The target was a DUF2147 domain-containing protein from Aquimarina.

Target sequence: MKNILLIISLFVYSVATAQKSTDNFEGNWKMEEGFIVHIDKEEKIFRGTIVKKNKVILENIAFENNQWTATLIKPKDGKKVNCTLLLEGQKLKVIVKKGFVSKTLTWSKQL

Starting nanobody, numbered sequentially along the chain: EVQLVESGGGLVQAGGSLRLSCVASGIDIGELLLAWYRQPPGNERDWVATIFDDDIAYADSVKGRFTVSRDNAKNTLYLQMNSLEPEDTATYYCWDFFWLIWGQGTLVTVSS

Backbone model:
């Protein structure tokens, strides 16, 4: 008696968090490391600065190719790392890829 | 290549003190946003303290007991831990925000 293997294809709904060109990053965002990043907007470009030192840490936050891309900046030597930004409610995800590794920083909206 | 190496962990009685070191190599320590994290046994990593430039921030649970300092000549970050409690028992990690790297950790055990 041969058993027939039935392959059941499950319909998986892909719930993609769509990034929108109308996403608004403005406000104060608390890093897990205890600093506050203020994001403001000039025209269609956002910029993030560390509060109290007025040091730019995120620049050129812009919507391109259905993604929010930005540059994470080391204030002292100006070295730059590309990242993508994603809004999830009161959380801001900063997604950084370095070689084969991906790191996600999660900042919380300061009320 | 940027590396972070922690040292100075050990066994200490409650109320005691310990100083942890984090030596950076491959980059100047002044180019880093450096944080201390700790992972208690069986728990998630918790933020402890951060130094960026001349700004320092502490978690509420360690304020007044822990002090961050650095020595640029030795390319080293320090965590001075005073008035230690059994709840401070954890593996302590040094972390750099801009390079997204962790050290391997140093174990601190505080006995009652």
């Amino acid at each position: 008696m041969k058993n027939i293997l039935l392959i059941i294809s499950l319909f998986v709904y892909s719930v993609a968090t769509a990034q929108k060109s109308t996403d608004n990053f403005e406000g104060n965002w608390k890093m897990e490391e205890g600093f506050i990043v203020h994001i403001d907007k000039e025209e269609k470009i956002f910029r993030g600065t560390i509060v109290k030192k007025n040091k730019v840490i995120l620049e050129n936050i812009a919507f391109e190719n259905n993604q929010w891309t930005a540059t994470l900046i080391k204030p002292k030597d100006g070295k730059k790392v590309n990242c993508t930004l994603l809004l999830e409610g009161q959380k801001l995800k900063v997604i950084v890829k370095k070689g084969f590794v991906s790191k996600t920083l999660t900042w919380s909206k300061q009320l | 290549e940027v590396q972070l190496v922690e040292s100075g962990g050990g066994l200490v009685q409650a109320g005691g003190s310990l100083r942890l070191s984090c030596v950076a190599s491959g980059i100047d320590i002044g180019e880093l946003l450096l944080a201390w994290y700790r992972q208690p046994p069986g728990n998630e990593r918790d933020w402890v303290a951060t130094i960026f430039d001349d700004d320092i921030a502490y978690a509420d649970s360690v304020k007044g007991r822990f002090t961050v300092s650095r020595d640029n000549a030795k390319n080293t970050l320090y965590l001075q831990m005073n008035s230690l409690e059994p709840e401070d028992t954890a593996t302590y990690y040094c972390w750099d925000f801009f390079w997204l790297i962790w050290g391997q950790g140093t174990l601190v055990t505080v006995s009652s």

All structures here were modelled, and every effect on binding was a computational judgment of the predicted interface rather than a measurement.

The first step paired p.Leu33Tyr in the binder's CDR1 with p.Phe98Leu in CDR3 and was predicted to weaken binding greatly. Leu33 had rested against target Glu33, and Phe98 against target Ile57, Ile73, Lys74 and Pro75. The variant had no reliable pose, so neither swap could be blamed individually, and the starting design remained the running best.

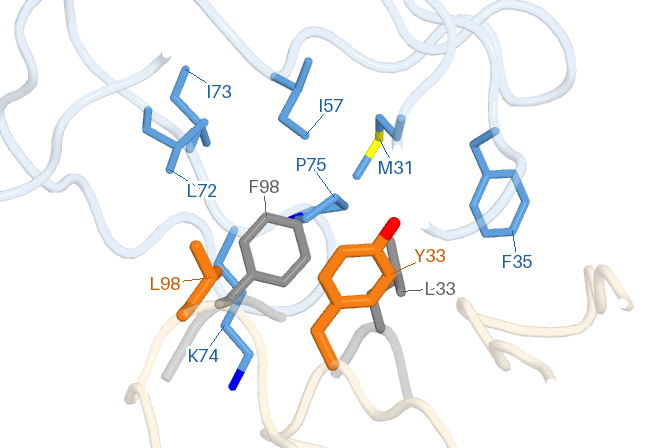
Swaps p.Leu33Tyr and p.Phe98Leu near target Phe35, Ile57 and Pro75, with old side chains gray, new ones orange and target residues blue. Throughout, dashed lines are the polar contacts of just the one model drawn; the text follows the consensus of the predictions, so the two can differ.

With p.Ala57Leu in CDR2, the nanobody was expected to be a stronger binder. Alanine had only grazed target Glu33 and Gly34, whereas leucine packed against Gly34 and Phe35, probably burying more nonpolar surface. Binder Leu33 also reached target Phe35, and Leu100 reached target Leu105. This became the running best.

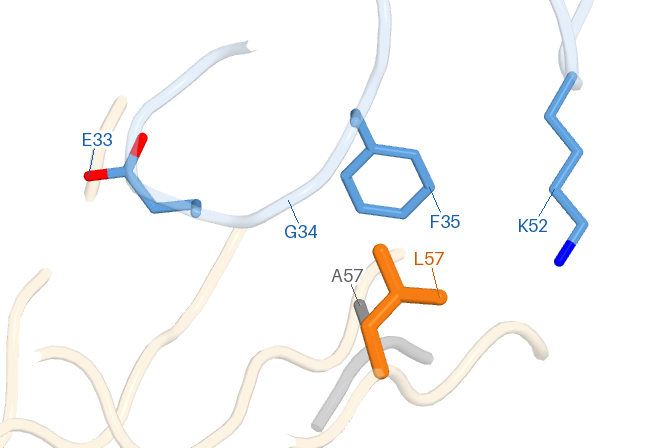
Swap p.Ala57Leu beside target Glu33, Gly34 and Phe35.

In CDR3, p.Phe97Leu underperformed in silico and was dropped. Phenylalanine had touched target Met31, Leu72, Leu105 and Trp107, while leucine kept only Met31 and Leu105. The smaller side chain apparently underfilled this hydrophobic patch.

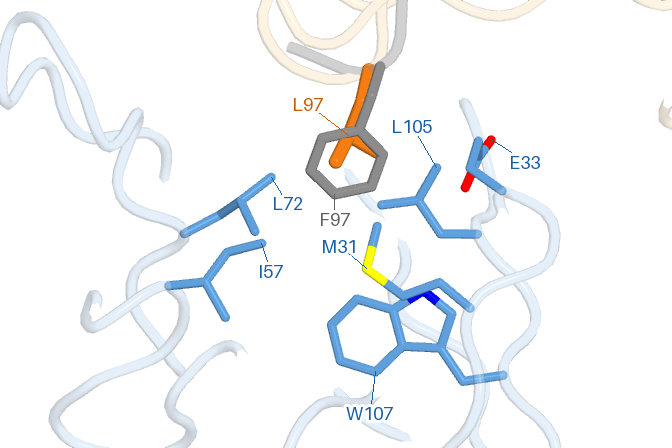
Swap p.Phe97Leu among target Met31, Leu72, Leu105 and Trp107.

The CDR2 swap p.Asp54Glu was predicted to be neutral. Either acid merely brushed target Lys53, so the extra length seemed to offer little. Although binder Trp99 gained contact with target Lys79, the running best stood.

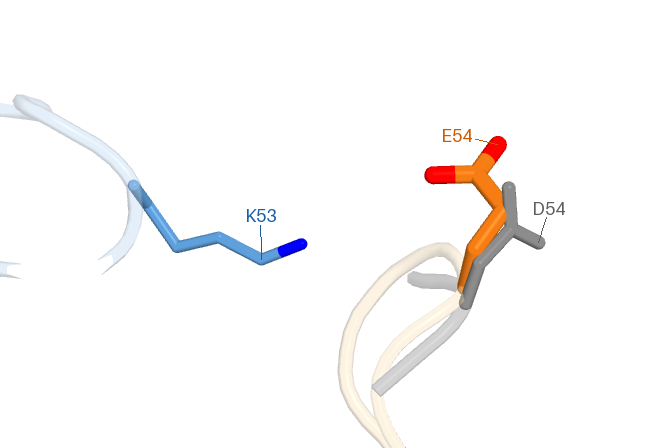
Swap p.Asp54Glu near target Lys53.

Next door, p.Asp55Ser made little predicted difference and was not kept. Serine still lay against target Phe35 and traded aspartate's salt bridge to target Lys53 for a hydrogen bond. Binder Asp53 also lost its bridge to that lysine, suggesting that these particular charge pairs were dispensable.

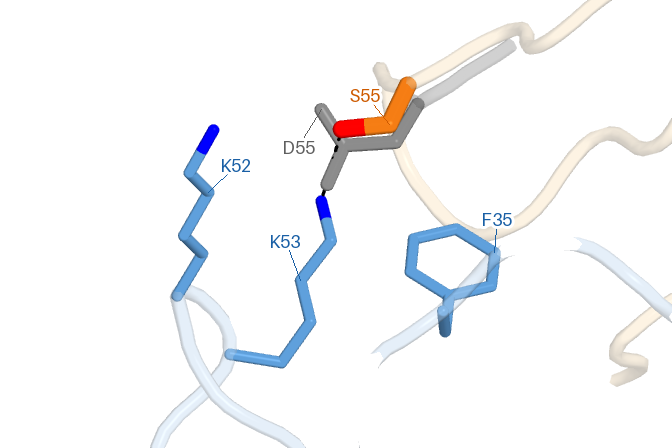
Swap p.Asp55Ser beside target Phe35 and Lys53.

Combining p.Leu57Trp with p.Phe98Ile was expected to hurt badly. Leu57 had covered target Gly34 and Phe35, and Phe98 had met target Lys74 and Pro75. No credible pose emerged, and the pair was discarded. Tryptophan may have been too bulky, or branched isoleucine a poor substitute for a flat ring.

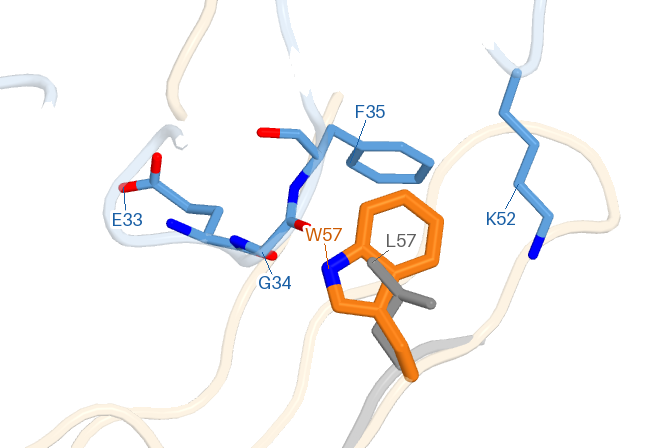
Swap p.Leu57Trp, laid onto the earlier pose, near target Gly34 and Phe35.

The CDR2 pair p.Thr50Tyr and p.Asp53Ser underperformed severely in silico. Thr50 had hydrogen-bonded to the backbone of target Glu33 and packed against Phe35, while Asp53 had formed salt bridges with target Lys53 and Lys55. The model could not place this variant with confidence. Crowding by tyrosine and loss of the acid were both plausible causes.

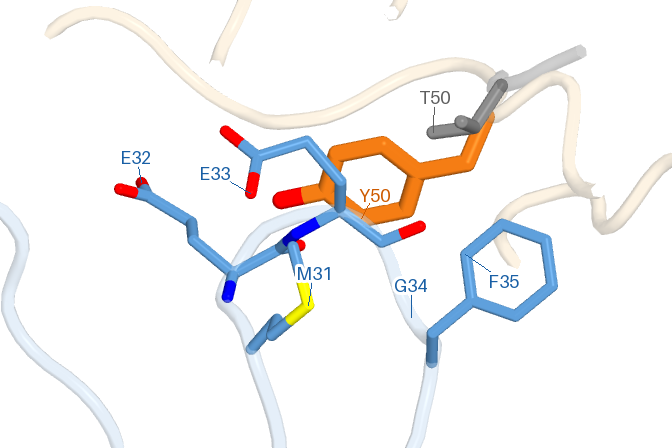
Swap p.Thr50Tyr, laid onto the earlier pose, near target Glu33 and Phe35.

Together, p.Glu31Gln and p.Asp55Ala were predicted to leave binding about the same, and neither was kept. Binder residue 31 went from touching target Lys76 to skimming Pro75. Alanine retained contact with target Phe35, but binder positions 53 and 55 lost their salt bridges to target Lys53. Binder Asp54 picked one up, perhaps compensating.

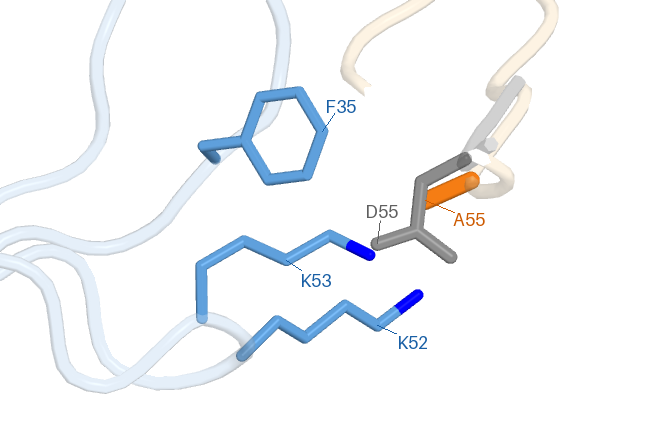
Swap p.Asp55Ala beside target Phe35 and Lys53.

A CDR3 variant carrying p.Phe97Tyr and p.Leu100Arg was expected to be a far weaker binder. Phe97 had occupied the hydrophobic patch, and Leu100 had packed against target Val96, Lys103 and Leu105, with a backbone hydrogen bond to Lys103. No dependable pose remained. Burying a hydroxyl or bringing a positive charge near that lysine could each have been costly.

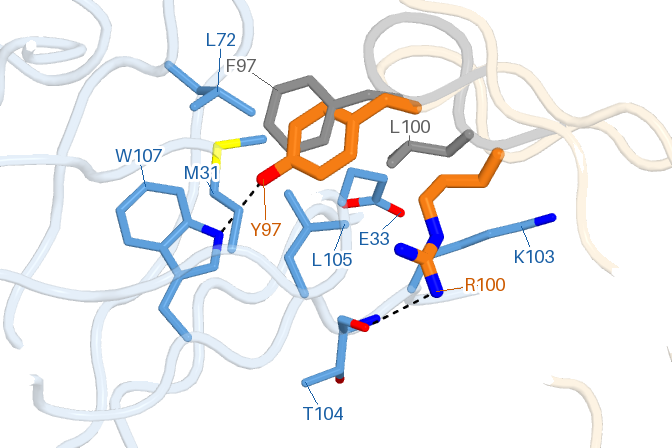
Swaps p.Phe97Tyr and p.Leu100Arg near target Met31, Lys103, Leu105 and Trp107.

The step joining p.Asp54Glu to p.Leu100Ser was predicted to be strongly deleterious, and its pose was uncertain. Because p.Asp54Glu alone had been neutral, serine was the likely cause. Small and polar, it presumably could not replace leucine against target Val96 and Leu105.

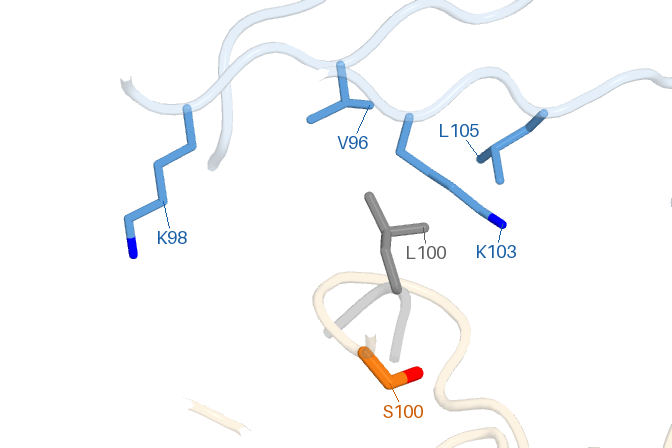
Swap p.Leu100Ser near target Val96, Lys103 and Leu105.

In CDR2, p.Asp53Glu with p.Asp55Thr was predicted to strengthen binding. Glutamate preserved the salt bridges to target Lys53 and Lys55, and its packing shifted from the former to the latter. Threonine stayed against target Phe35 and replaced a salt bridge to Lys53 with a hydrogen bond. Longer reach or an added methyl group might have helped, but neither swap was tested alone. Both entered the running best.

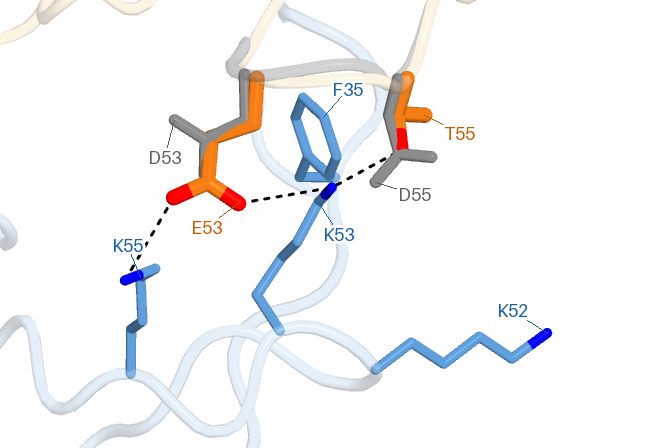
Swaps p.Asp53Glu and p.Asp55Thr beside target Phe35, Lys53 and Lys55.

Pairing p.Thr50Tyr with p.Glu53Lys was expected to hurt greatly. The swaps removed the threonine bonded to the target Glu33 backbone and put a positive charge where an acid had engaged target Lys53 and Lys55. No trustworthy pose was found. As with the earlier Tyr50 variant, crowding could not be separated from loss of the acid.

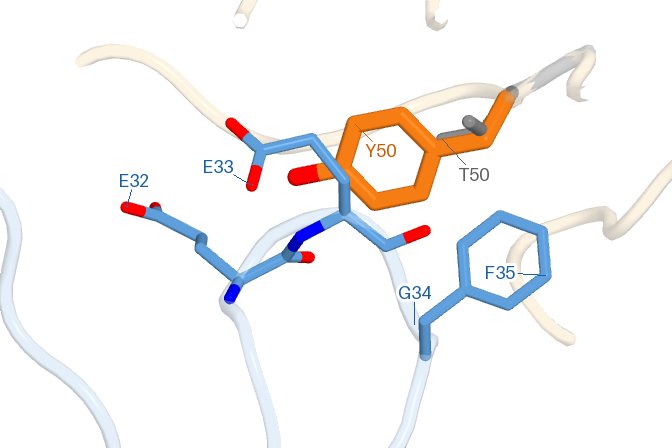
Swap p.Thr50Tyr, laid onto the earlier pose, near target Glu33, Gly34 and Phe35.

The CDR1 swaps p.Glu31Tyr and p.Leu33Arg were predicted to weaken binding sharply, leaving no convincing pose. Glu31 had touched target Lys76, and Leu33 had lain against target Glu33 and Phe35. Arginine may have suited that partly nonpolar site poorly, though tyrosine could also have contributed.

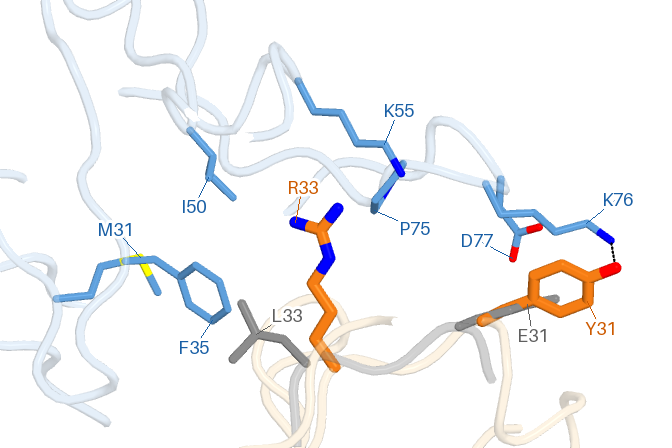
Swaps p.Glu31Tyr and p.Leu33Arg near target Phe35, Ile50 and Lys76.

With p.Leu33Phe and p.Thr50Gly, the design underperformed by a wide margin in silico. Both original residues had packed against target Glu33 and Phe35, and the variant's placement was unreliable. Glycine lacks the side chain to maintain that packing, while phenylalanine may have been too large.

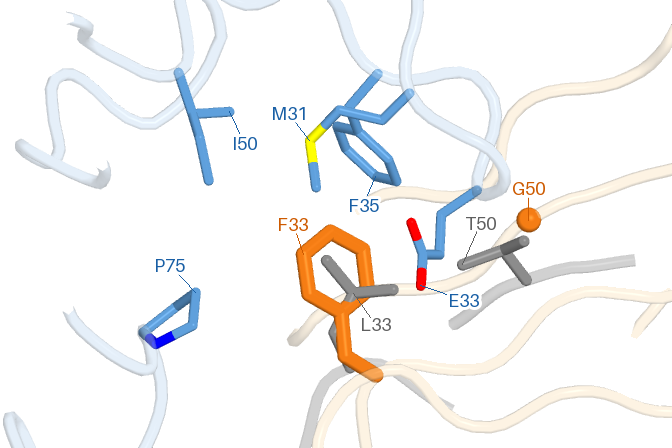
Swaps p.Leu33Phe and p.Thr50Gly near target Glu33 and Phe35.

The combination of p.Leu33Phe and p.Glu53Arg was expected to bind much more weakly. Phenylalanine kept leucine's partners and added target Met31 and Ile50. Arginine, however, replaced the salt bridges with a hydrogen bond to the backbone of target Lys53, and binder Trp95 lost target Leu105. Repulsion from the lysines or displacement by the ring may have outweighed the added packing, and the running best was unchanged.

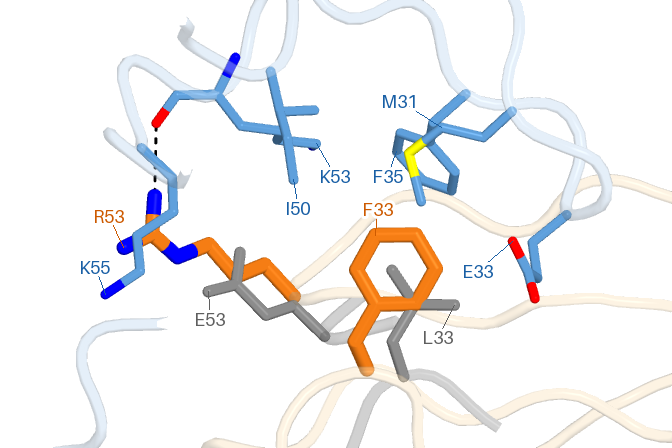
Swaps p.Leu33Phe and p.Glu53Arg near target Met31, Phe35, Lys53 and Lys55.

On its own, p.Ile29Val in CDR1 was predicted to be neutral and was set aside. Neither side chain made lasting contact with the target.

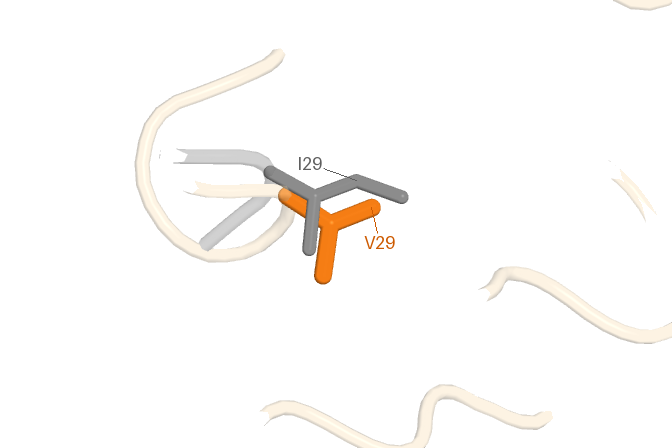
Swap p.Ile29Val, with no target residue close enough to draw.

The neighboring p.Gly30Glu had no appreciable predicted effect and was not adopted. Both residues lacked a steady target partner, although binder Trp99 gained contact with target Lys79.

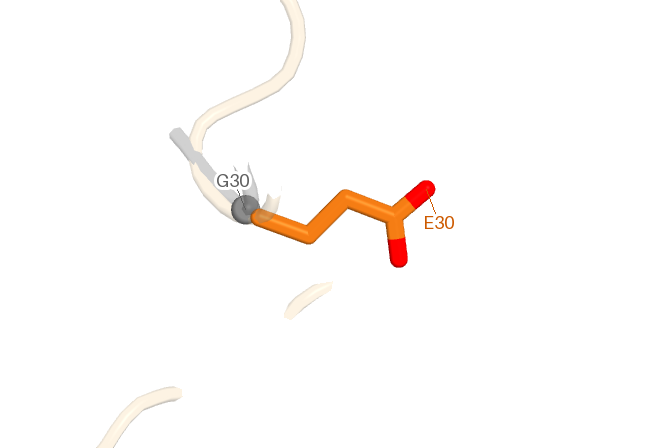
Swap p.Gly30Glu, with no target residue close enough to draw.

Coupling p.Ile29Val with p.Leu32Gly outperformed the running best in silico, and both were kept. Val29 still had no stable contact, and glycine only grazed target Lys74, where leucine had had no steady partner. Binder Phe98 gained target Ile73 and Trp99 gained Lys79, while binder Phe52 lost target Lys55 and Trp95 lost Leu105. Since valine alone had been neutral, glycine probably made the difference, perhaps by letting the loops settle differently. Its own contacts did not explain the gain.

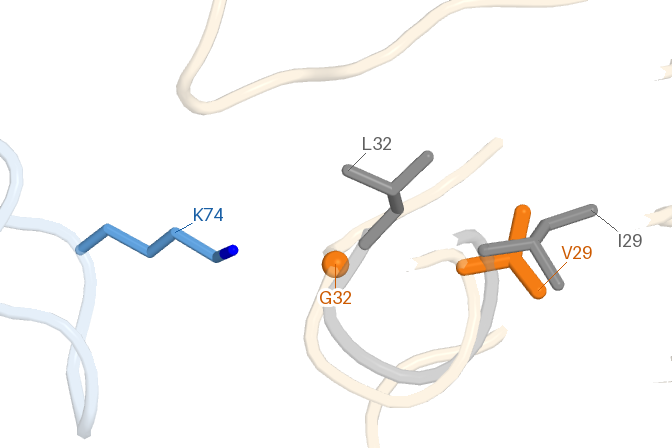
Swaps p.Ile29Val and p.Leu32Gly, with target Lys74.

That design was the overall best, carrying p.Ile29Val, p.Leu32Gly, p.Asp53Glu, p.Asp55Thr and p.Ala57Leu. It had a confidently modelled interface and was predicted to bind far more strongly than the starting nanobody.

Final sequence: EVQLVESGGGLVQAGGSLRLSCVASGIDVGEGLLAWYRQPPGNERDWVATIFEDTILYADSVKGRFTVSRDNAKNTLYLQMNSLEPEDTATYYCWDFFWLIWGQGTLVTVSS

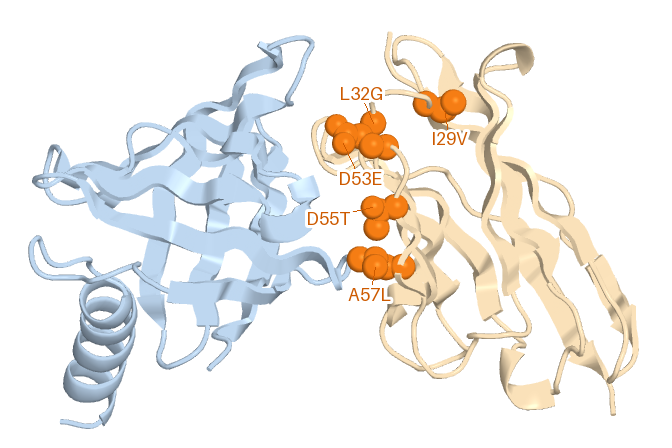
The final complex, with the target pale blue, the binder pale orange and side chains that differ from the start as orange spheres.

For this target, the predictions favored hydrophobic CDR3 residues: phenylalanine at 97 against target Met31, Ile57, Leu72, Leu105 and Trp107, and leucine at 100 against target Val96 and Leu105. Phe98 lay along target Ile73 to Pro75, though it was never changed alone. Around target Glu33, Gly34 and Phe35, they favored leucine at binder positions 33 and 57 and threonine at 50, supported by the untested Tyr37, Trp47, Phe52 and Trp95. Facing target Lys53 and Lys55, they favored an acid at binder position 53, ideally glutamate paired with threonine at 55, where charge was optional. Glycine appeared useful at binder position 32.

The predictions argued against shrinking Phe97 or making position 100 polar. With less certainty, because these swaps came in pairs, they also disfavored a positive charge at 53, larger residues at 33, 50 or 57, glycine at 50, tyrosine at 97 and aliphatic replacements for Phe98.